# Substitutions in a minibinder against a polyketide cyclase

The target was a polyketide cyclase from Actinomycetota, possibly a single domain of it. Its site was a largely hydrophobic helical patch bordered by basic side chains.

Target sequence: MVHVEKTITVSSSIQDSFDFVADFRNLPKWNPNDESVELLTEGPLRIGSVFRIKTSINNRSLVLDYKIIEWGSPLRASFSTESKLFNAVDSVFLSAGREGTEITYAGDFEFKGIFRLIGPMYFKPILEKLFSENILNLKSYLDSSI

Starting binder, 67 residues: EPIRLTQQQKEDLAIAAGMFQDIVNEYNEAKANGDSPERVAEIKAMMDESRRLVAQYLAEVAAKQAQ

In silico complex, binder last:
Amino acid sequence: MVHVEKTITVSSSIQDSFDFVADFRNLPKWNPNDESVELLTEGPLRIGSVFRIKTSINNRSLVLDYKIIEWGSPLRASFSTESKLFNAVDSVFLSAGREGTEITYAGDFEFKGIFRLIGPMYFKPILEKLFSENILNLKSYLDSSI
Amino acid sequence: EPIRLTQQQKEDLAIAAGMFQDIVNEYNEAKANGDSPERVAEIKAMMDESRRLVAQYLAEVAAKQAQ
């Protein structure tokens, strides 16, 4: 199990911040490694909505289907995916504070089969770097919309 | 007796081999770039542990096939 978690404070309102970060179709706007995101399900975003994400990590192309498993606007949302290498849950948590909206983005990765041992050792430093860089892009994006 | 691998196990090992090669490449780059001895030793430890984990996996597969 690998856990990665990053927190930033942004100037956008909590509702505007939630609407942006929890809609995974926005991922390519702040995650350079995400090529495209398609909503596979119809209607408004809700528990059971599925995003197909085409991404590249360490020059490896991946297609991940993320399903909304928790939707508590504007405070929290959670998304799960299953793949050959790992099952993962992404979580966003928001709170209003004195200096703006606090956003925490977390990832939990459970590696499978042979990858139960090599996966955490290989991926933890990669994911830490990726989350650290992307969360700063998120802050820049949300702050620039002032 | 030779270890018999399913197609899925062969595919999983190929992916793990790619991960191992990435670690070897990082090790060689760290040495070439003159990274700190601590950084070089850390990557070397990852290489050594990766070899051990693959061997452990193959031993587990062989043990299941024997019984």
């Amino acid at each position: 199990m690998v856990h990665v978690e990053k927190t930033i404070t942004v100037s956008s309102s909590i509702q505007d911040s939630f609407d942006f970060v929890a809609d995974f179709r926005n991922l390519p706007k702040w995650n350079p490694n995400d090529e495209s995101v398609e909503l596979l399900t119809e209607g408004p975003l809700r528990i059971g909505s599925v995003f197909r994400i085409k991404t590249s990590i360490n020059n490896r192309s991946l297609v991940l289907d993320y399903k909304i498993i928790e939707w508590g606007s504007p405070l929290r949302a959670s998304f799960s995916t299953e793949s050959k290498l790992f099952n993962a849950v992404d979580s966003v948590f928001l709170s209003a504070g004195r200096e703006g909206t606090e956003i925490t983005y977390a990832g939990d990765f459970e590696f499978k089969g042979i990858f139960r041992l090599i996966g955490p050792m290989y991926f933890k430093p990669i994911l830490e770097k990726l989350f650290s860089e992307n969360i700063l892009n998120l802050k820049s994006y949300l702050d620039s919309s002032i | 007796e030779p270890i018999r691998l399913t197609q899925q196990q062969k595919e999983d090992l190929a992916i793990a081999a790619g991960m191992f090669q990435d670690i070897v490449n990082e090790y060689n780059e760290a040495k070439a770039n003159g990274d700190s001895p601590e950084r070089v030793a850390e990557i070397k430890a990852m290489m050594d542990e990766s070899r051990r984990l693959v061997a452990q996996y193959l031993a587990e597969v062989a043990a299941k096939q024997a019984q």

Every structure and binding outcome here was computed, and none was measured.

Initially, the binder's first helix lay against target Ile114, Phe115, Ile118, Tyr122 and Phe123, with salt bridges to Arg60 and Lys84. Its second helix met target Ile114, Leu117 and Met121. Each mutant was made from, and compared with, the incumbent, the best design so far.

## Gln8→Tyr + Asp22→Met

This pair was predicted to weaken binding greatly, and no reliable pose emerged. Binder Gln8 had only grazed target Lys84, but Asp22 had formed a salt bridge with target Arg60 and a hydrogen bond to Tyr122. Methionine could replace neither, a plausible cause.

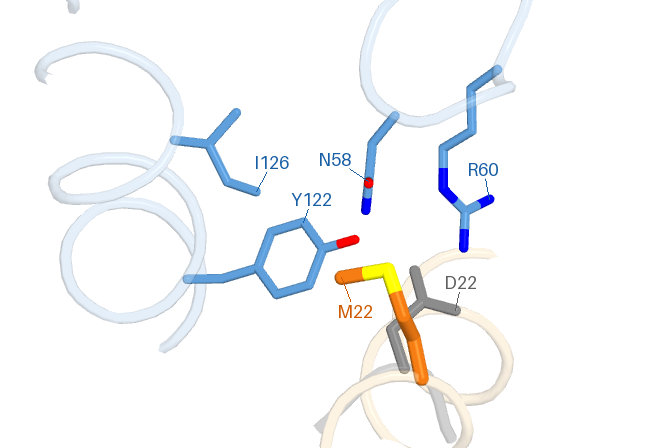
Asp22→Met, overlaid on the earlier pose, with the old side chain gray, the new one orange, and target residues including Arg60 and Tyr122 blue. The close-ups each come from a single predicted structure, whose polar contacts are dashed; the text counts only contacts that most of the models share.

## Asp22→Glu + Leu53→Ile

The model rated these substitutions about even with the incumbent, which stayed. Binder Glu22 preserved the bonds to target Arg60 and Tyr122, and Ile53 still touched target Leu117. Conserving the chemistry apparently sufficed, although binder Gly18 and Ile23 lost their contacts.

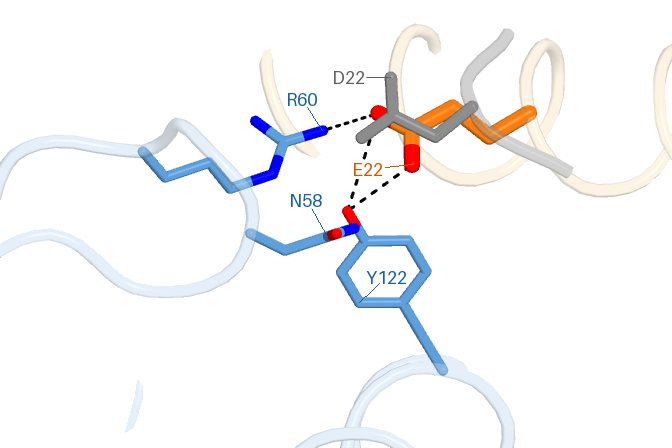
Asp22→Glu beside target Asn58, Arg60 and Tyr122.

## Met19→Glu + Glu49→Asn

Against this mutant, the incumbent remained by far the better predicted binder. Binder Met19 had nestled among target Phe115, Ile118, Tyr122 and Phe123, while Glu49 had touched target Met121. The mutant could not be placed confidently, perhaps because burying a carboxylate in that hydrophobic cluster was costly.

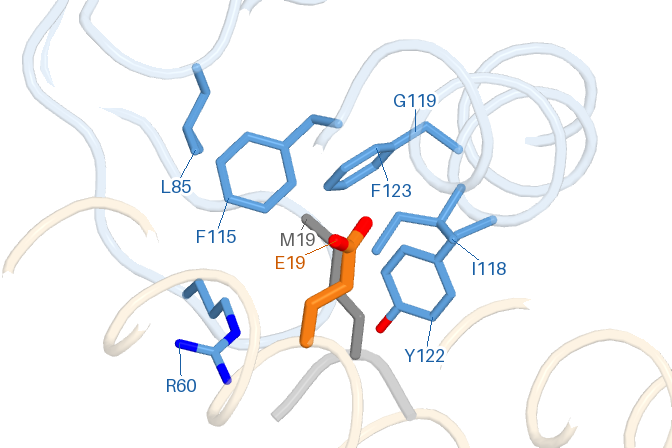
Met19→Glu among target Phe115, Ile118, Tyr122 and Phe123.

## Glu49→Met + Glu60→Gln

For these second-helix substitutions, the prediction was essentially unchanged binding, and neither was kept. Binder Met49 touched target Met121 as glutamate had, while Gln60 gave up only a marginal contact with target Arg116. Neither charge seemed essential.

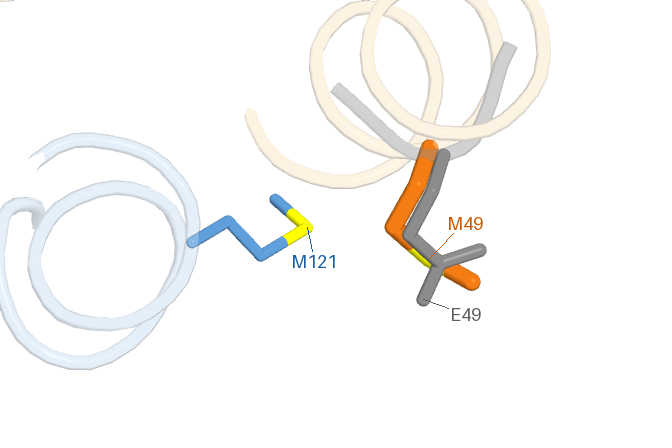
Glu49→Met beside target Met121.

## Ile15→Arg + Leu53→Met

Computed binding for this pair showed a loss relative to the incumbent. Binder Ile15 and Leu53 had rested on target Phe115 and Leu117, respectively. The new pose was uncertain, but arginine may have suited neither the nonpolar surface nor nearby target Lys84.

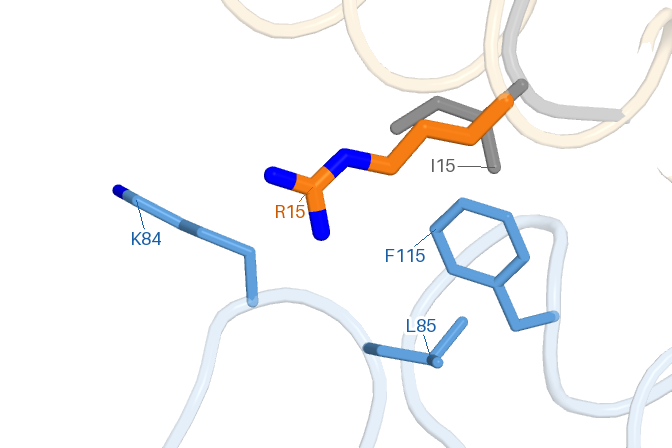
Ile15→Arg near target Lys84, Leu85 and Phe115.

## Asp12→Tyr + Met19→Glu

These substitutions sharply weakened predicted binding and left no dependable pose. Binder Asp12 had paired with target Lys84 and touched Phe115. Tyrosine removed that charge, while Glu19 again put an acid at a hydrophobic position. Either could have contributed, though the recurrence cast suspicion on Glu19.

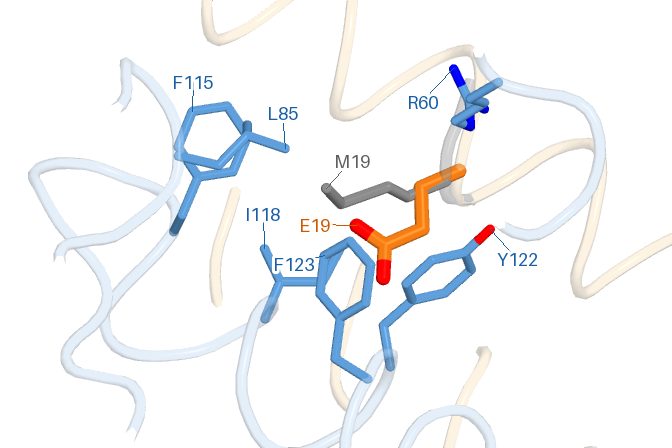
Met19→Glu, overlaid on the earlier pose, near target Phe115, Tyr122 and Phe123.

## Asp12→Leu + Gly18→Tyr

According to the model, this pair weakened the interface, whose geometry became uncertain. Binder Leu12 could not keep the salt bridge to target Lys84. Binder Gly18 had hydrogen-bonded through its backbone to target Arg60, an approach that a bulky tyrosine might have obstructed.

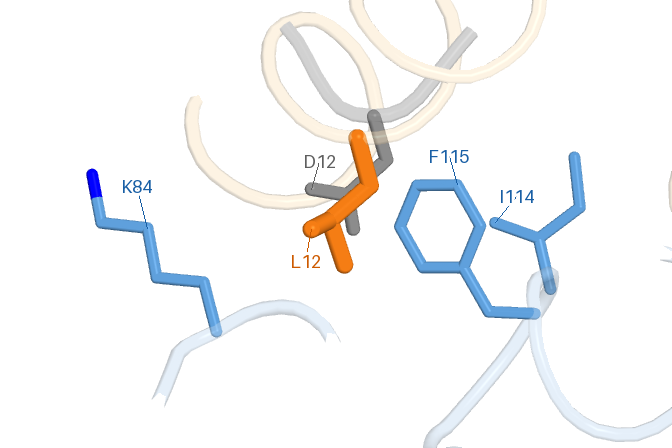
Asp12→Leu near target Lys84, Ile114 and Phe115.

## Asp22→Phe + Ile23→Leu

With these substitutions, the mutant was expected to bind less well than the incumbent. Both original binder residues had leaned on target Tyr122, and their replacements could not be positioned reliably. As with Met22, losing the acid facing target Arg60 offered a likely explanation.

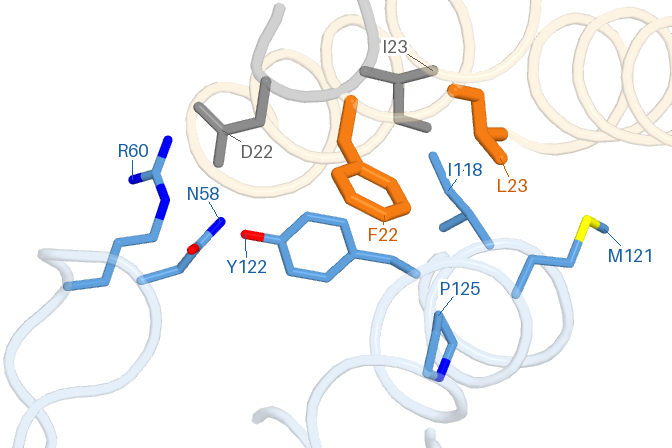
Asp22→Phe + Ile23→Leu near target Arg60, Ile118 and Tyr122.

## Leu13→Phe + Ala16→Trp

The predicted call on this pair was little change in binding, so the incumbent stood. Both binder positions still touched target Ile114, and Trp16, Phe20 and Ile23 now reached target Ile118. However, binder Glu11 lost its salt bridge to target Lys84, and Glu49 shifted from target Met121 to Leu117. Gains and losses may have cancelled.

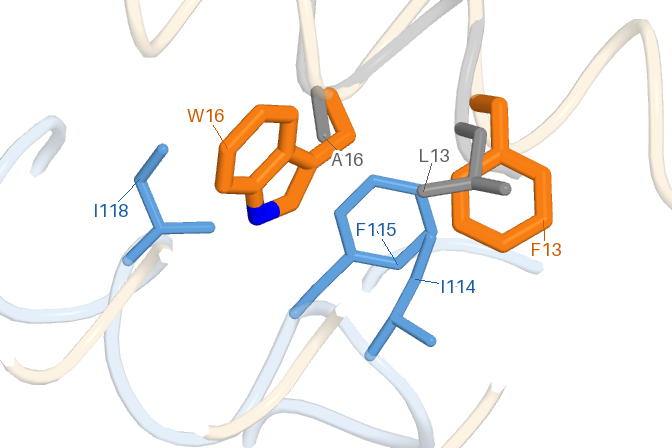
Leu13→Phe + Ala16→Trp beside target Ile114, Phe115 and Ile118.

## Met19→Phe + Met46→Lys

Modelled binding for this mutant showed a gain, and it became the incumbent. Binder Phe19 kept contact with target Phe115, Tyr122 and Phe123, exchanging Ile118 for Arg60 and Leu85. Binder Lys46 touched target Met121 as methionine had. A rigid ring plausibly fitted the aromatic cluster better, although neither substitution was tested alone.

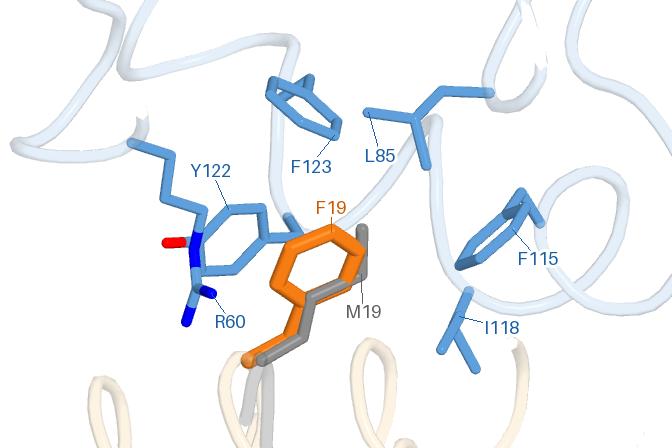
Met19→Phe among target Arg60, Leu85, Phe115, Tyr122 and Phe123.

## Gln8→Trp + Phe19→Arg

This pair was predicted to weaken binding severely, with no trustworthy pose. Binder Gln8 had been peripheral, whereas Phe19 had occupied the aromatic cluster. Arginine there would have brought positive charge near target Arg60 and into nonpolar surroundings, probably the larger problem.

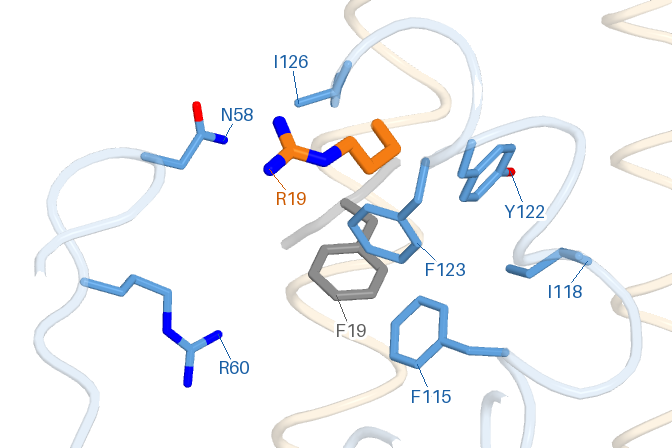
Phe19→Arg near target Arg60, Phe115, Tyr122 and Phe123.

## Asp12→Val + Leu53→Glu

After these substitutions, the incumbent was still much the better binder in the prediction. Its Asp12 had touched target Phe115, and its Leu53 had covered target Leu117 and Ile118. The mutant's placement was unresolved, but a carboxylate seemed a poor partner for those aliphatic side chains.

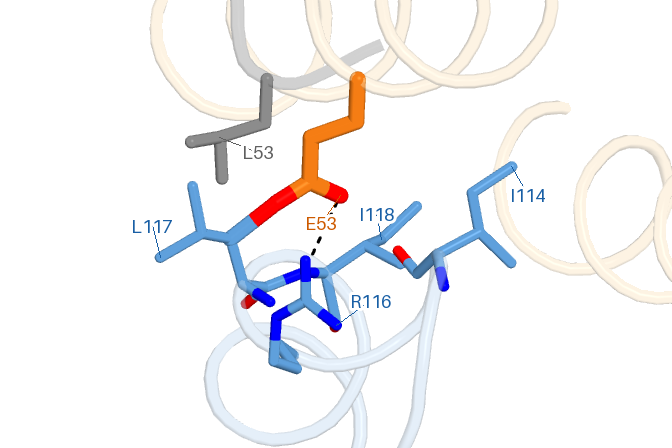
Leu53→Glu near target Ile114, Leu117 and Ile118.

## Ser50→Phe + Tyr57→Asn

The model indicated that this pair strengthened the interface, and both substitutions were carried forward. Binder Ser50 had scarcely reached target Ile118 and Met121, whereas Phe50 packed against both, possibly filling a gap. Binder Asn57 retained contact with target Ile114 and hydrogen-bonded to the backbone of Gly113. Binder Asp12 also gained contact with target Ile114.

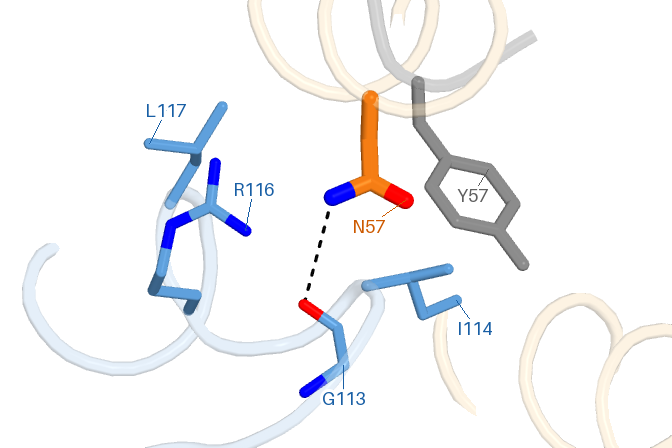
Tyr57→Asn beside target Gly113 and Ile114.

## Ile3→Leu + Asn57→Tyr

For this pair, the prediction was greatly enhanced binding, making it the incumbent. Binder position 3, in a loop, made no lasting target contact before or after. Restored Tyr57 traded the hydrogen bond for packing against target Gly113 as well as Ile114. Binder Ile15 gained target Leu85, while Asp12 left target Ile114. The ring's broad surface may have outweighed the hydrogen bond, suggesting that Phe50 had driven the preceding gain.

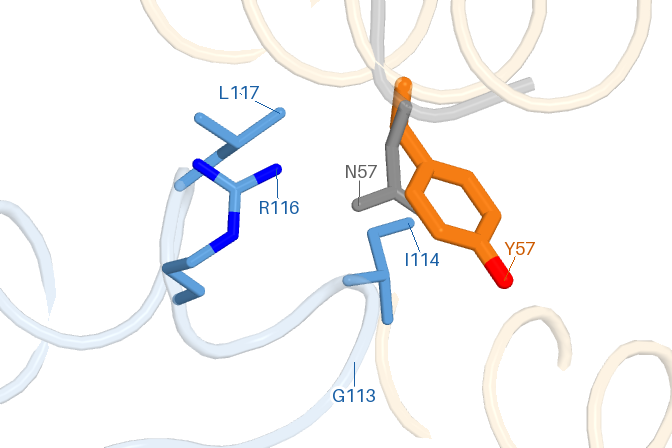
Asn57→Tyr beside target Gly113 and Ile114.

## Leu3→Ile + Gln8→Glu

Computed binding for this mutant was roughly at parity with the incumbent, which was retained. Binder Glu8 only brushed target Lys84, like glutamine, and Lys46 regained contact with target Met121. Binder position 3 still had no steady partner, and its apparently harmless reversal pointed to Tyr57 as the likelier source of the previous improvement.

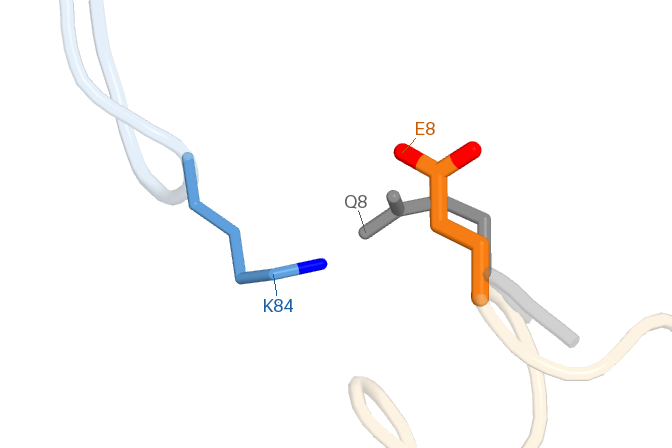
Gln8→Glu near target Lys84.

## Glu11→Lys + Phe19→Ile

These substitutions weakened predicted binding and were discarded. Reversing the charge at binder position 11 removed the salt bridge to target Lys84. Binder Ile19 kept target Tyr122 and Phe123 but no longer reached Arg60 or Phe115, and binder Ile15 lost target Leu85. Both charge repulsion and reduced packing could have mattered.

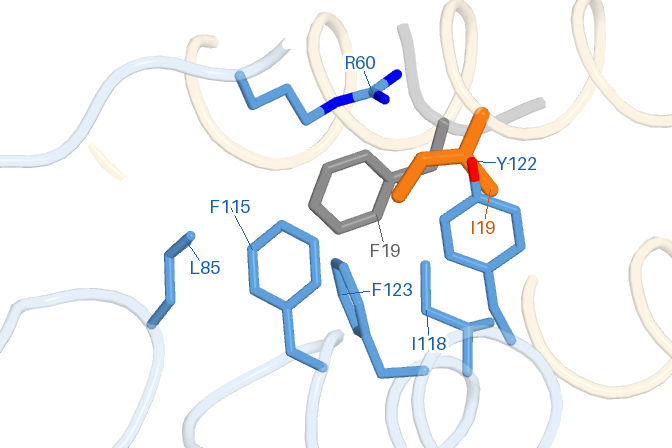
Phe19→Ile among target Arg60, Phe115, Tyr122 and Phe123.

## The resulting design and the target's preferences

The best design emerged from Ile3→Leu + Asn57→Tyr and was predicted to bind far better than the start. Its net changes were Ile3→Leu + Met19→Phe + Met46→Lys + Ser50→Phe, and its interface was modelled with confidence.

Final sequence: EPLRLTQQQKEDLAIAAGFFQDIVNEYNEAKANGDSPERVAEIKAKMDEFRRLVAQYLAEVAAKQAQ

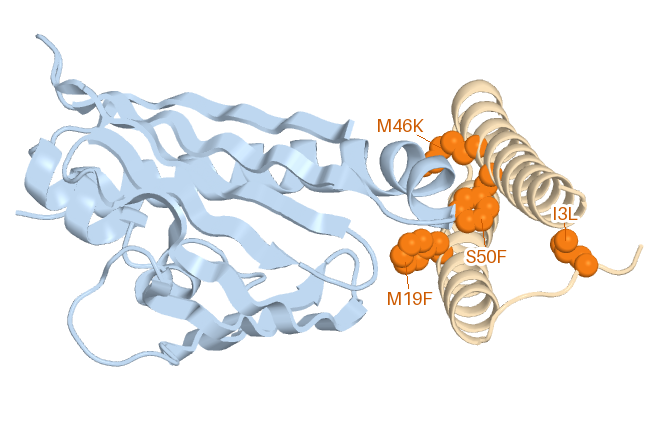
The final complex, with the target pale blue, the binder pale orange, and side chains differing from the start as orange spheres.

Because substitutions came in pairs, preferences at single positions remained inferences. The predictions favored three aromatic binder residues: Phe19 against target Phe115, Tyr122 and Phe123, Phe50 against target Ile118 and Met121, and Tyr57 against target Gly113 and Ile114. Aliphatic side chains at binder positions 15 and 53 completed this hydrophobic face.

At the rim, they favored acids opposite the target's basic residues: aspartate or glutamate at binder position 22 for target Arg60 and the Tyr122 hydrogen bond, and binder Glu11 and Asp12 for target Lys84.

The changes to avoid, each found in mutants with weaker predicted binding, were charge at binder positions 15, 19 or 53, loss of the acids at 11, 12 or 22, and possibly bulk in place of Gly18.